Scientist: The target is a GTPase HflX N-terminal domain-containing protein from Actinomycetes: MVLAGKDALLVGYFSAEQKRYTVLMDELAAAVETLGARVVGRSVQRRGVSDGGVRTMDRPYSSRTLVSGGKVREIASACERTGAEAVVFLNPLTDHQREVLSETFGCSVISAVDLPA

The starting antibody Fv, numbered sequentially along each chain: VH: QVQLQESGPGLVKPSQTLSLTCTVSGYSIDFLFYWNWIRQHPGKGLEWIGYINGKGSTNYNPSLKSRVTISRDTSKNQFSLKLSSVTAADTAVYYCARRLLPSMYWGQGTLVTVSS VL: DVVMTQSPLSLPVTLGQPASISCRSSQSLVNSKGLVLLEWFQQRPGQSPRLLIYGASKRLSGVPDRFSGSGSGTDFTLKISRVEAEDVGVYYCYQRLQNVHTFGQGTKLEIK

This is the structural model for those sequences.
Amino acid sequence: MVLAGKDALLVGYFSAEQKRYTVLMDELAAAVETLGARVVGRSVQRRGVSDGGVRTMDRPYSSRTLVSGGKVREIASACERTGAEAVVFLNPLTDHQREVLSETFGCSVISAVDLPA
Amino acid sequence: QVQLQESGPGLVKPSQTLSLTCTVSGYSIDFLFYWNWIRQHPGKGLEWIGYINGKGSTNYNPSLKSRVTISRDTSKNQFSLKLSSVTAADTAVYYCARRLLPSMYWGQGTLVTVSS
Amino acid sequence: DVVMTQSPLSLPVTLGQPASISCRSSQSLVNSKGLVLLEWFQQRPGQSPRLLIYGASKRLSGVPDRFSGSGSGTDFTLKISRVEAEDVGVYYCYQRLQNVHTFGQGTKLEIK
Repeated sequence: MVLAGKDALLVGYFSAEQKRYTVLMDELAAAVETLGARVVGRSVQRRGVSDGGVRTMDRPYSSRTLVSGGKVREIASACERTGAEAVVFLNPLTDHQREVLSETFGCSVISAVDLPA
Repeated sequence: QVQLQESGPGLVKPSQTLSLTCTVSGYSIDFLFYWNWIRQHPGKGLEWIGYINGKGSTNYNPSLKSRVTISRDTSKNQFSLKLSSVTAADTAVYYCARRLLPSMYWGQGTLVTVSS
Repeated sequence: DVVMTQSPLSLPVTLGQPASISCRSSQSLVNSKGLVLLEWFQQRPGQSPRLLIYGASKRLSGVPDRFSGSGSGTDFTLKISRVEAEDVGVYYCYQRLQNVHTFGQGTKLEIK
């Protein structure tokens, strides 16, 4: 995946207990820019605590997309508005999630773990 | 406030397995970063050992590959180094480090001495 | 394997004077995308290493502008325009081409 010269949207999904999510998004932006891409937007979804004392904050909203359906639509709209050529997720994605999201956004979807070392 | 801390035995006998753990605080190790082991020999320079990434994929220095395993335990937010069949040549300060260009953050290092 | 060779290995310098460290690689460090995969690290006495320069010439945020990197292909240089006491330490070049990452031998910078 080549990011150099491309416009990229950044996405992060976080447990509400992750207080440093903005620092993590800033580091992702710096990494993407170091590879020669331009960051044209950011989208963050934070998951609150569910009932029953279970720590659901560590689970995805969706096994298919990681983020909620509403967030998927928000990101897709941002892709159309900005002309983004790639969407870079801070979180690891399964191959299935990446395929579904790429089809939905109409552009490349990659996880930051797949960026060059 | 990213912190990486190496832990493990400081003395290992020849032919045994050197085992070190890096404990990460401040964020999850299954995120976007490359989790490295690097060592520094006495009176010599730095040597890259290898990394494990957030998906569990590994990459090792070819000169060490036959003896190296890097693994992770996401439930403890730790990643580990095992180096088998050690000799005195493996005496070094061992660092863990978090890599994502342009950032690189290093642990404090831990000395491991291989001696009979 | 990519061999990284630094010179000099020991560099005594008078305060306020320039310093120059050379690093040569056994093969080009430019990848197919045109990125230069050469970095410079500084290790002050008693400390862990820190990154100074990436992409051969790009300073990391917070690194003083008296540090500069240059070079292409196989021949690289780190320069300090005016050495300060805090610059004492060992400097390493580092390549990350392909799957093998290699440090140079290190250059120990000392104040005369």

Colleague: Every structure and binding outcome here comes from a model rather than a measurement.

Scientist: With threonine in place of heavy Asp30, asparagine in place of heavy Leu32 and tryptophan in place of heavy Tyr105, how well does the antibody bind?

Colleague: About as well as before, by prediction. In CDR-H1, position 30 only grazes target Pro92 either way, while Asn32 keeps leucine's contacts with target Leu90 and Ala112 and adds a hydrogen bond to the Leu90 backbone. In CDR-H3, Trp105 hydrogen-bonds to target Glu27, which tyrosine hardly reached. The new bonds may merely repay the cost of shedding water. The starting design remains the incumbent.

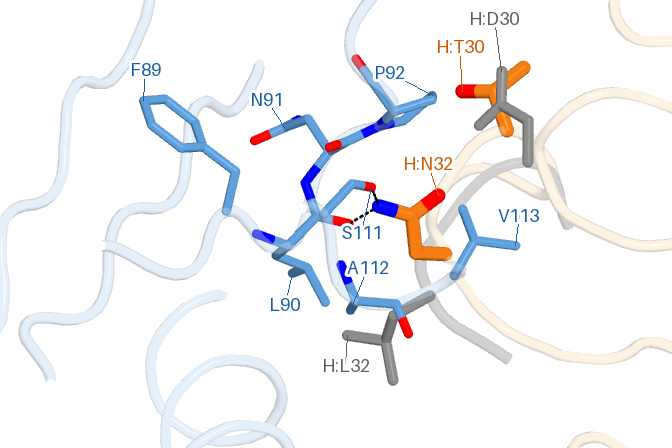
Heavy Asn32 and Thr30 near target Leu90, Pro92 and Ala112, with old side chains gray, new ones orange and target residues blue. In every panel, a dashed line is a polar contact in that particular model; the text follows the consensus of the predictions, so the two can differ.

Scientist: Will aspartate in place of heavy Tyr34 and glutamine in place of heavy Pro102 let it engage the target more strongly?

Colleague: No, far less strongly, the model predicts, and it finds no reliable pose. Tyr34 hydrogen-bonds to the backbone of target Val113 and Leu115 and lies against Pro116 and Ala117, while Pro102 rests on target Ala30. Aspartate lacks tyrosine's reach and ring, though either mutation could be responsible.

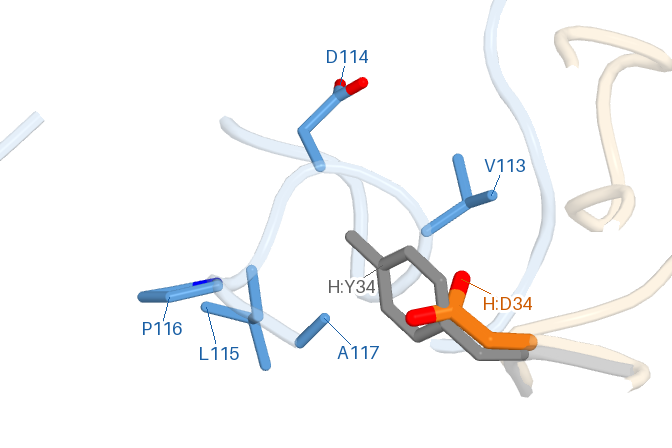
Aspartate in place of heavy Tyr34, overlaid on the earlier pose beside target Val113 through Ala117.

Scientist: Would valine in place of heavy Pro102, by itself, count as affinity-maturing?

Colleague: No, it erodes predicted affinity, and the mutant's placement is uncertain. Proline meets the target helix at Ala30 and also restrains the CDR-H3 backbone. Losing that restraint may matter in this design, but the contacts don't settle it.

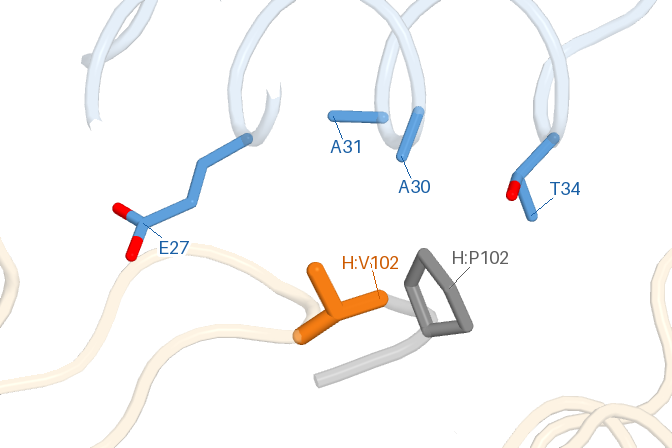
Valine in place of heavy Pro102, near target Ala30 and Thr34.

Scientist: How does it bind with tyrosine in place of heavy Lys55, leucine in place of light Tyr54 and tryptophan in place of light Arg96?

Colleague: Probably less well, with no dependable pose modelled. In the incumbent, Lys55 touches target Val113 and forms a salt bridge with Asp114, Tyr54 leans on target Thr34, and Arg96 hydrogen-bonds to the backbone of target Ala117. The mutant gives up charges and a ring together, so their effects can't be separated.

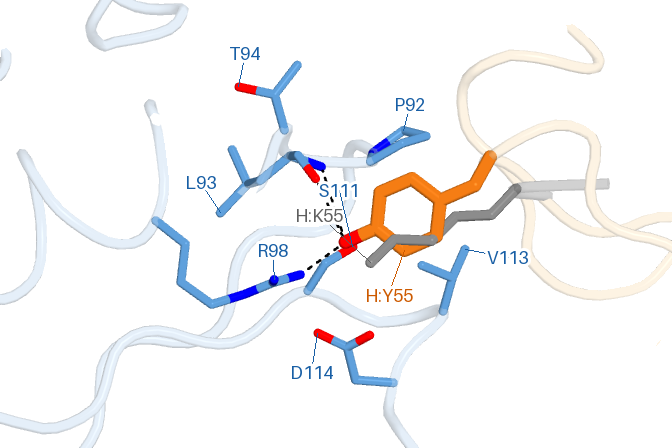
Tyrosine in place of heavy Lys55, near target Pro92, Val113 and Asp114.

Scientist: Will glutamine in place of heavy Gly54, arginine in place of heavy Leu101 and glutamine in place of heavy Ser103 strengthen engagement?

Colleague: No, predicted binding weakens and the pose becomes doubtful. Gly54 and Ser103 only skim target Val113 and Glu27, respectively, whereas Leu101 sits against target Thr34. A charge may suit that spot poorly, but the larger glutamines could also be crowded.

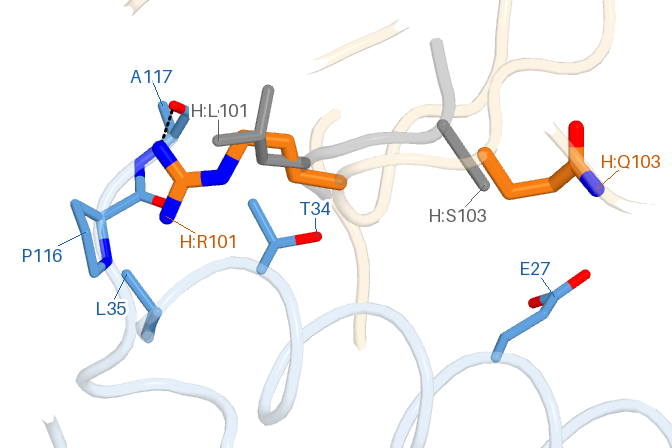
Heavy Arg101 and Gln103 near target Glu27, Thr34 and Leu35.

Scientist: Does alanine in place of light Tyr54 mature affinity?

Colleague: No, computed affinity falls, and the model can't place the mutant with confidence. This framework tyrosine covers target Thr34, and alanine is presumably too short to do so. Residues outside the CDRs can evidently matter too.

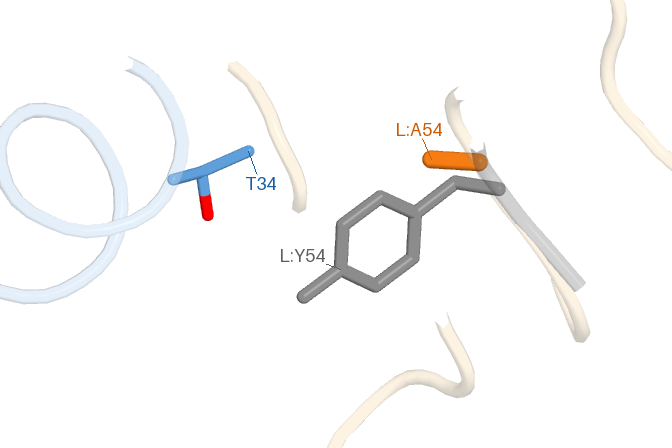
Alanine in place of light Tyr54, beside target Thr34.

Scientist: After alanine in place of heavy Leu32 and tryptophan in place of light Leu37, how well does it bind?

Colleague: Better than before, by prediction. Leu32 lay against target Leu90 and Ala112. Ala32 touches Ala112 and Val113 and makes a backbone-to-backbone hydrogen bond with Leu90, perhaps because a smaller side chain lets the loop approach. In CDR-L1, Leu37 had no lasting contact, but tryptophan reaches target Leu35 and Pro116. Heavy Lys55 also gains target Pro92 and a hydrogen bond to the Leu93 backbone. Either mutation may contribute, and both enter the new incumbent.

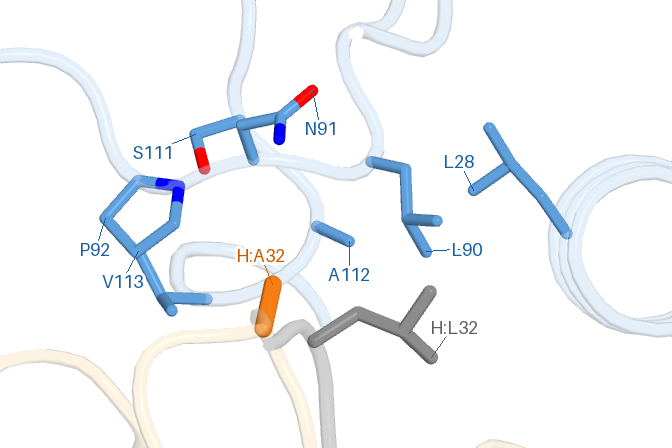
Alanine in place of heavy Leu32, near target Leu90, Ala112 and Val113.

Scientist: Will valine in place of heavy Tyr27, serine in place of heavy Tyr51 and histidine in place of light Leu35 tighten binding?

Colleague: No, it is expected to be much weaker, and no trustworthy pose emerges. Tyr27 contacts target Leu24, Tyr51 contacts target Ala117, and light Leu35 meets the target's own Leu35. Each replacement is smaller or more polar, so lost hydrophobic contact is a plausible shared cause.

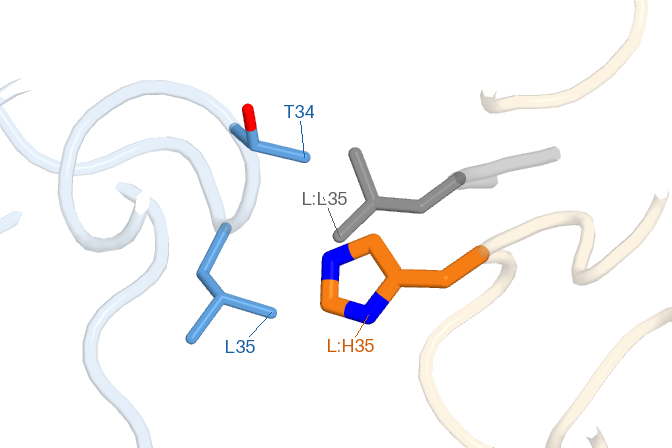
Histidine in place of light Leu35, near target Thr34 and Leu35.

Scientist: Would leucine in place of heavy Phe31 be affinity-maturing?

Colleague: Yes, predicted affinity rises greatly. In the incumbent, this CDR-H1 phenylalanine touches target Phe14 and Leu24. Leucine keeps Leu24 and reaches Leu90 instead, while heavy Tyr27 picks up target Arg20. A smaller, more flexible side chain may fit this hydrophobic patch better than a rigid ring. This mutant becomes the incumbent.

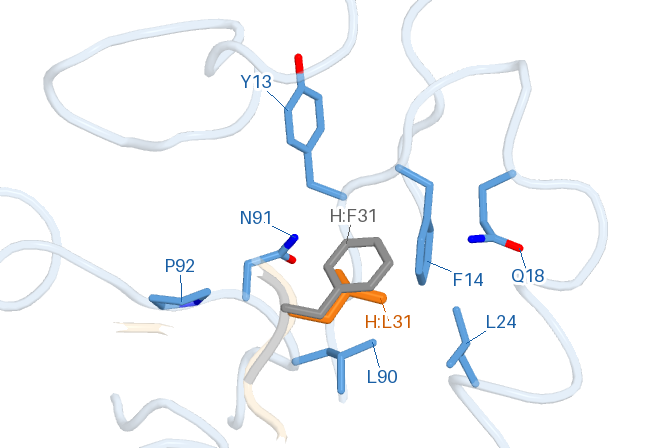
Leucine in place of heavy Phe31, among target Phe14, Leu24 and Leu90.

Scientist: How well does it bind with leucine in place of heavy Arg98 and aspartate in place of heavy Leu101?

Colleague: Probably far less well, and the modelled pose is unreliable. Arg98 forms a salt bridge with target Glu27. Leu101 lies against target Thr34 and Leu35, and its backbone hydrogen-bonds to that of Ala31. The mutant removes a paired charge and puts a new one by a largely nonpolar surface, and either could be costly.

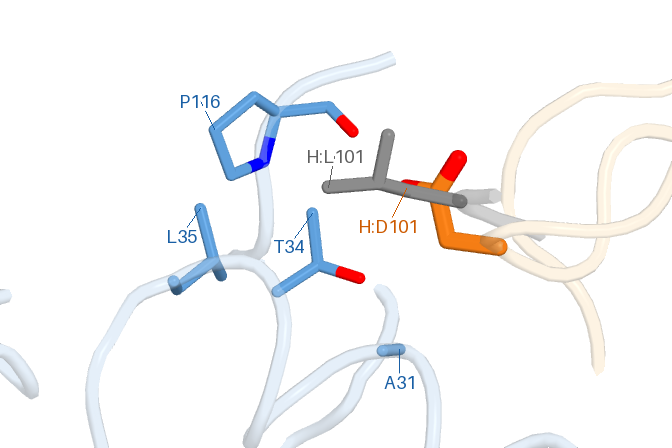
Aspartate in place of heavy Leu101, overlaid on the earlier pose near target Ala31, Thr34 and Leu35.

Scientist: Will tyrosine in place of heavy Leu100 give stronger engagement?

Colleague: No, far weaker in the prediction, with no convincing pose. Leu100, in CDR-H3, nestles against the target helix at Glu27 and Ala31. That space may be too tight for an aromatic ring.

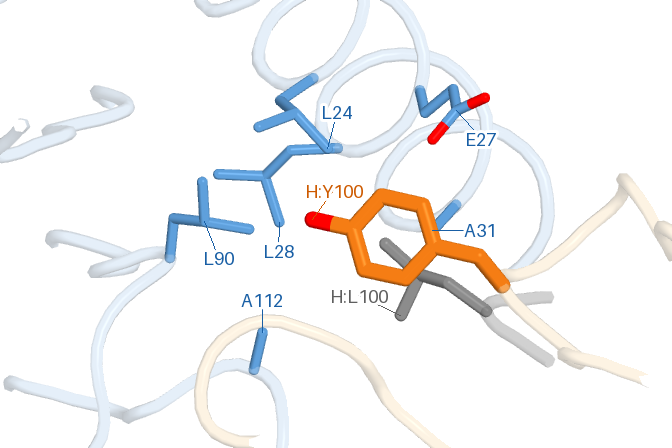
Tyrosine in place of heavy Leu100, near target Glu27, Leu28 and Ala31.

Scientist: Do phenylalanine in place of heavy Ala32 and leucine in place of light Arg96 mature affinity?

Colleague: No, they erode it in the model. Ala32 has its backbone bond to target Leu90 and touches Asn91, Pro92, Ala112 and Val113, whereas Phe32 only brushes target Leu24. Leu96 loses arginine's hydrogen bond to the target Ala117 backbone. Other contacts shift, suggesting that the ring displaces the loop, but both mutations may share the blame.

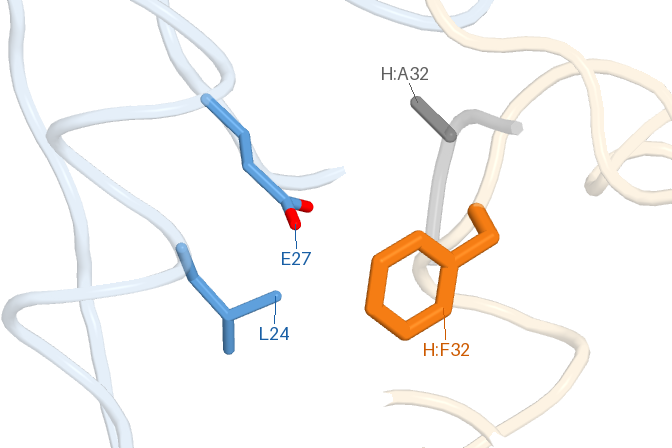
Phenylalanine in place of heavy Ala32, with the old binder overlaid on the new pose near target Leu24 and Glu27.

Scientist: With phenylalanine in place of heavy Leu100, how is binding?

Colleague: Predicted to be much poorer. The ring keeps leucine's contacts with target Glu27 and Ala31 and adds Leu28, Leu90 and Ala112, so the contacts alone don't explain the drop. Since tyrosine fares similarly, I infer that the trouble is the ring's bulk or shape rather than a hydroxyl. Touching more of the target needn't mean fitting it better.

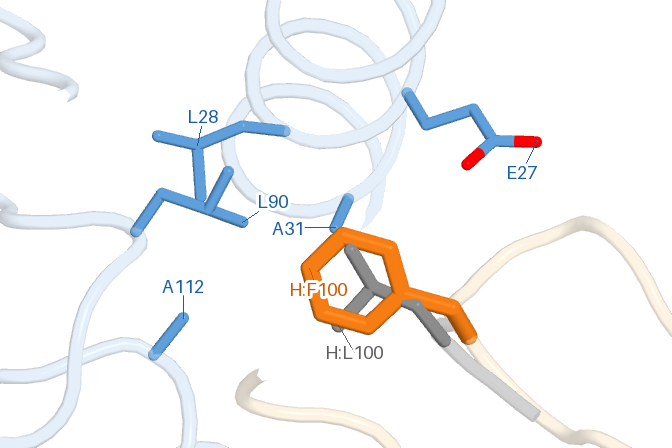
Phenylalanine in place of heavy Leu100, among target Glu27, Leu28, Ala31, Leu90 and Ala112.

Scientist: Will valine in place of heavy Pro102 let the current incumbent engage more strongly?

Colleague: Yes, more strongly, the model says. Proline touched target Ala30, and valine meets Thr34. Nearby, heavy Leu100 gains target Leu28 and heavy Leu101 gains target Ala31 and Leu115, although CDR-H1 loses some contacts. The same mutation was unfavorable in the starting design, so its effect appears to depend on the intervening changes at heavy 31, heavy 32 and light 37. Val102 joins the incumbent.

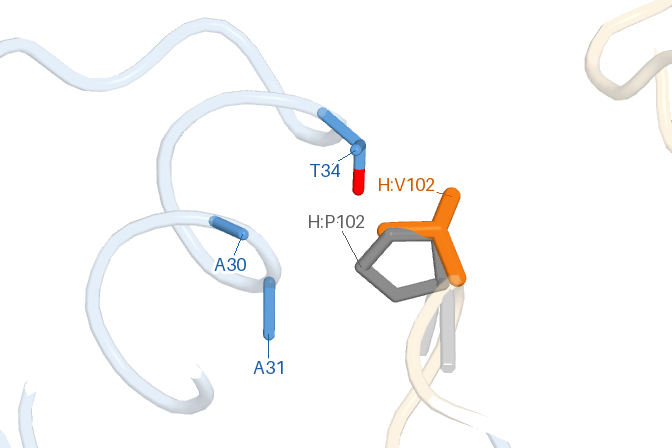
Valine in place of heavy Pro102, beside target Ala30, Ala31 and Thr34.

Scientist: Would aspartate in place of heavy Gly26, glutamate in place of heavy Ser28 and threonine in place of heavy Lys55 mature affinity?

Colleague: Yes, computed affinity improves. Asp26 keeps glycine's backbone hydrogen bond to target Gln18. Ser28 scarcely reached Gln18, but Glu28 forms a salt bridge with target Arg20 and touches Leu24. Thr55, in CDR-H2, retains target Pro92 and Val113 while losing lysine's bond to the Leu93 backbone. Heavy Tyr27 moves from target Leu24 to Ser15 and Glu17. The salt bridge is an appealing explanation, but no mutant isolates it. All three mutations are carried forward.

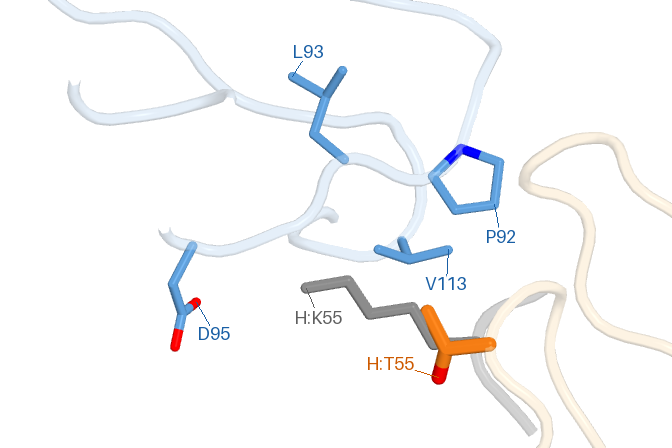
Threonine in place of heavy Lys55, near target Pro92, Leu93 and Val113.

Scientist: After phenylalanine in place of light Tyr54, how well does it bind?

Colleague: Probably about as well as before. Either ring rests on target Thr34, though heavy Leu101 loses touch with target Pro116. Given the earlier alanine result, the ring seems to matter and the hydroxyl little. The incumbent keeps tyrosine.

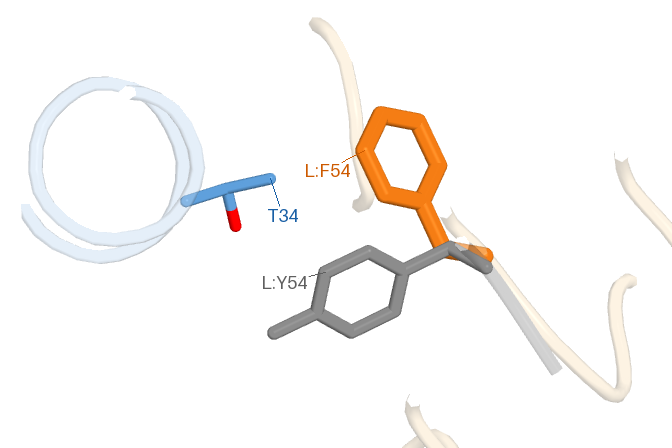
Phenylalanine in place of light Tyr54, beside target Thr34.

Scientist: Will leucine in place of heavy Ala32, restoring the starting residue, strengthen engagement?

Colleague: No, it is predicted to weaken greatly. Leucine spreads over target Leu90 through Pro92 and Ser111 through Val113, but alanine's backbone bond to Leu90 disappears, as does the salt bridge from heavy Glu28 to target Arg20. The extra bulk seems to push CDR-H1 out of position. This mutant isolates position 32 and supports alanine in this background.

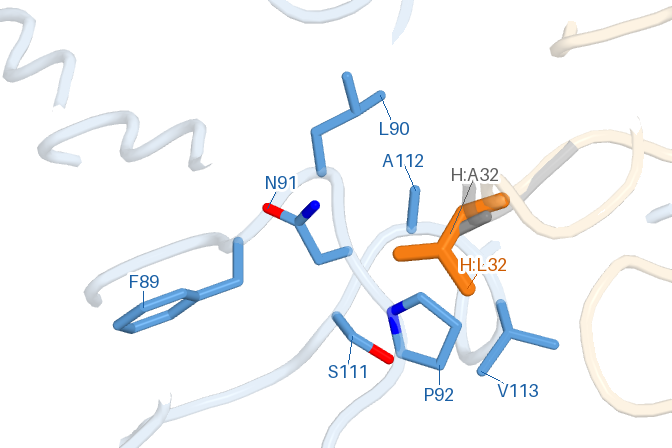
Leucine in place of heavy Ala32, among target Leu90, Pro92, Ala112 and Val113.

Scientist: Which design is best overall?

Colleague: The incumbent with heavy Asp26, Glu28, Leu31, Ala32, Thr55 and Val102, plus light Trp37. It has a confidently modelled interface and is predicted to bind far better than the start.

Its sequences are: VH: QVQLQESGPGLVKPSQTLSLTCTVSDYEIDLAFYWNWIRQHPGKGLEWIGYINGTGSTNYNPSLKSRVTISRDTSKNQFSLKLSSVTAADTAVYYCARRLLVSMYWGQGTLVTVSS VL: DVVMTQSPLSLPVTLGQPASISCRSSQSLVNSKGLVWLEWFQQRPGQSPRLLIYGASKRLSGVPDRFSGSGSGTDFTLKISRVEAEDVGVYYCYQRLQNVHTFGQGTKLEIK

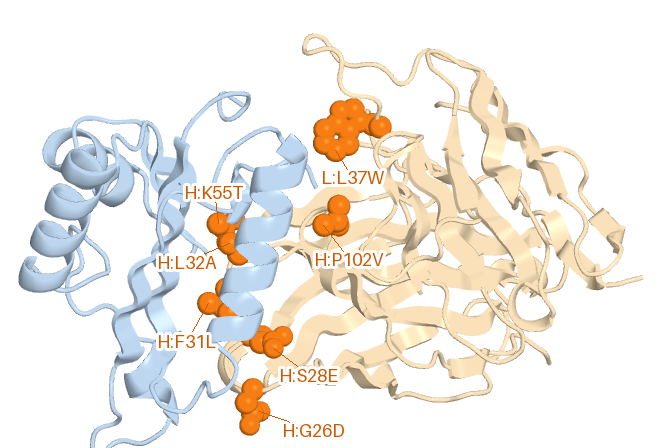
The final complex, with the target pale blue, the binder pale orange and side chains that differ from the start as orange spheres.

Scientist: What does this target want from a binder?

Colleague: The predictions favor compact nonpolar side chains at the center: leucine at heavy 31 by target Phe14, and alanine at heavy 32, with its backbone bonded to target Leu90. Along the target helix from Leu28 to Leu35, they favor heavy Leu100 and Leu101, with Val102 in the improved background, and a ring at light 54 over Thr34.

Other contacts in the favored design have support only from combined mutations. Heavy Tyr34 and light Arg96 hydrogen-bond to the backbone of the target's C-terminal end, heavy Tyr51 touches target Ala117, and light Trp37 covers target Leu35 and Pro116. Heavy Glu28 pairs with target Arg20, and heavy Arg98 with target Glu27.

The predictions argue against aromatic rings at heavy 100, bulky hydrophobic residues at heavy 32, stripping the ring from light 54 and, less certainly, a charge at heavy 101.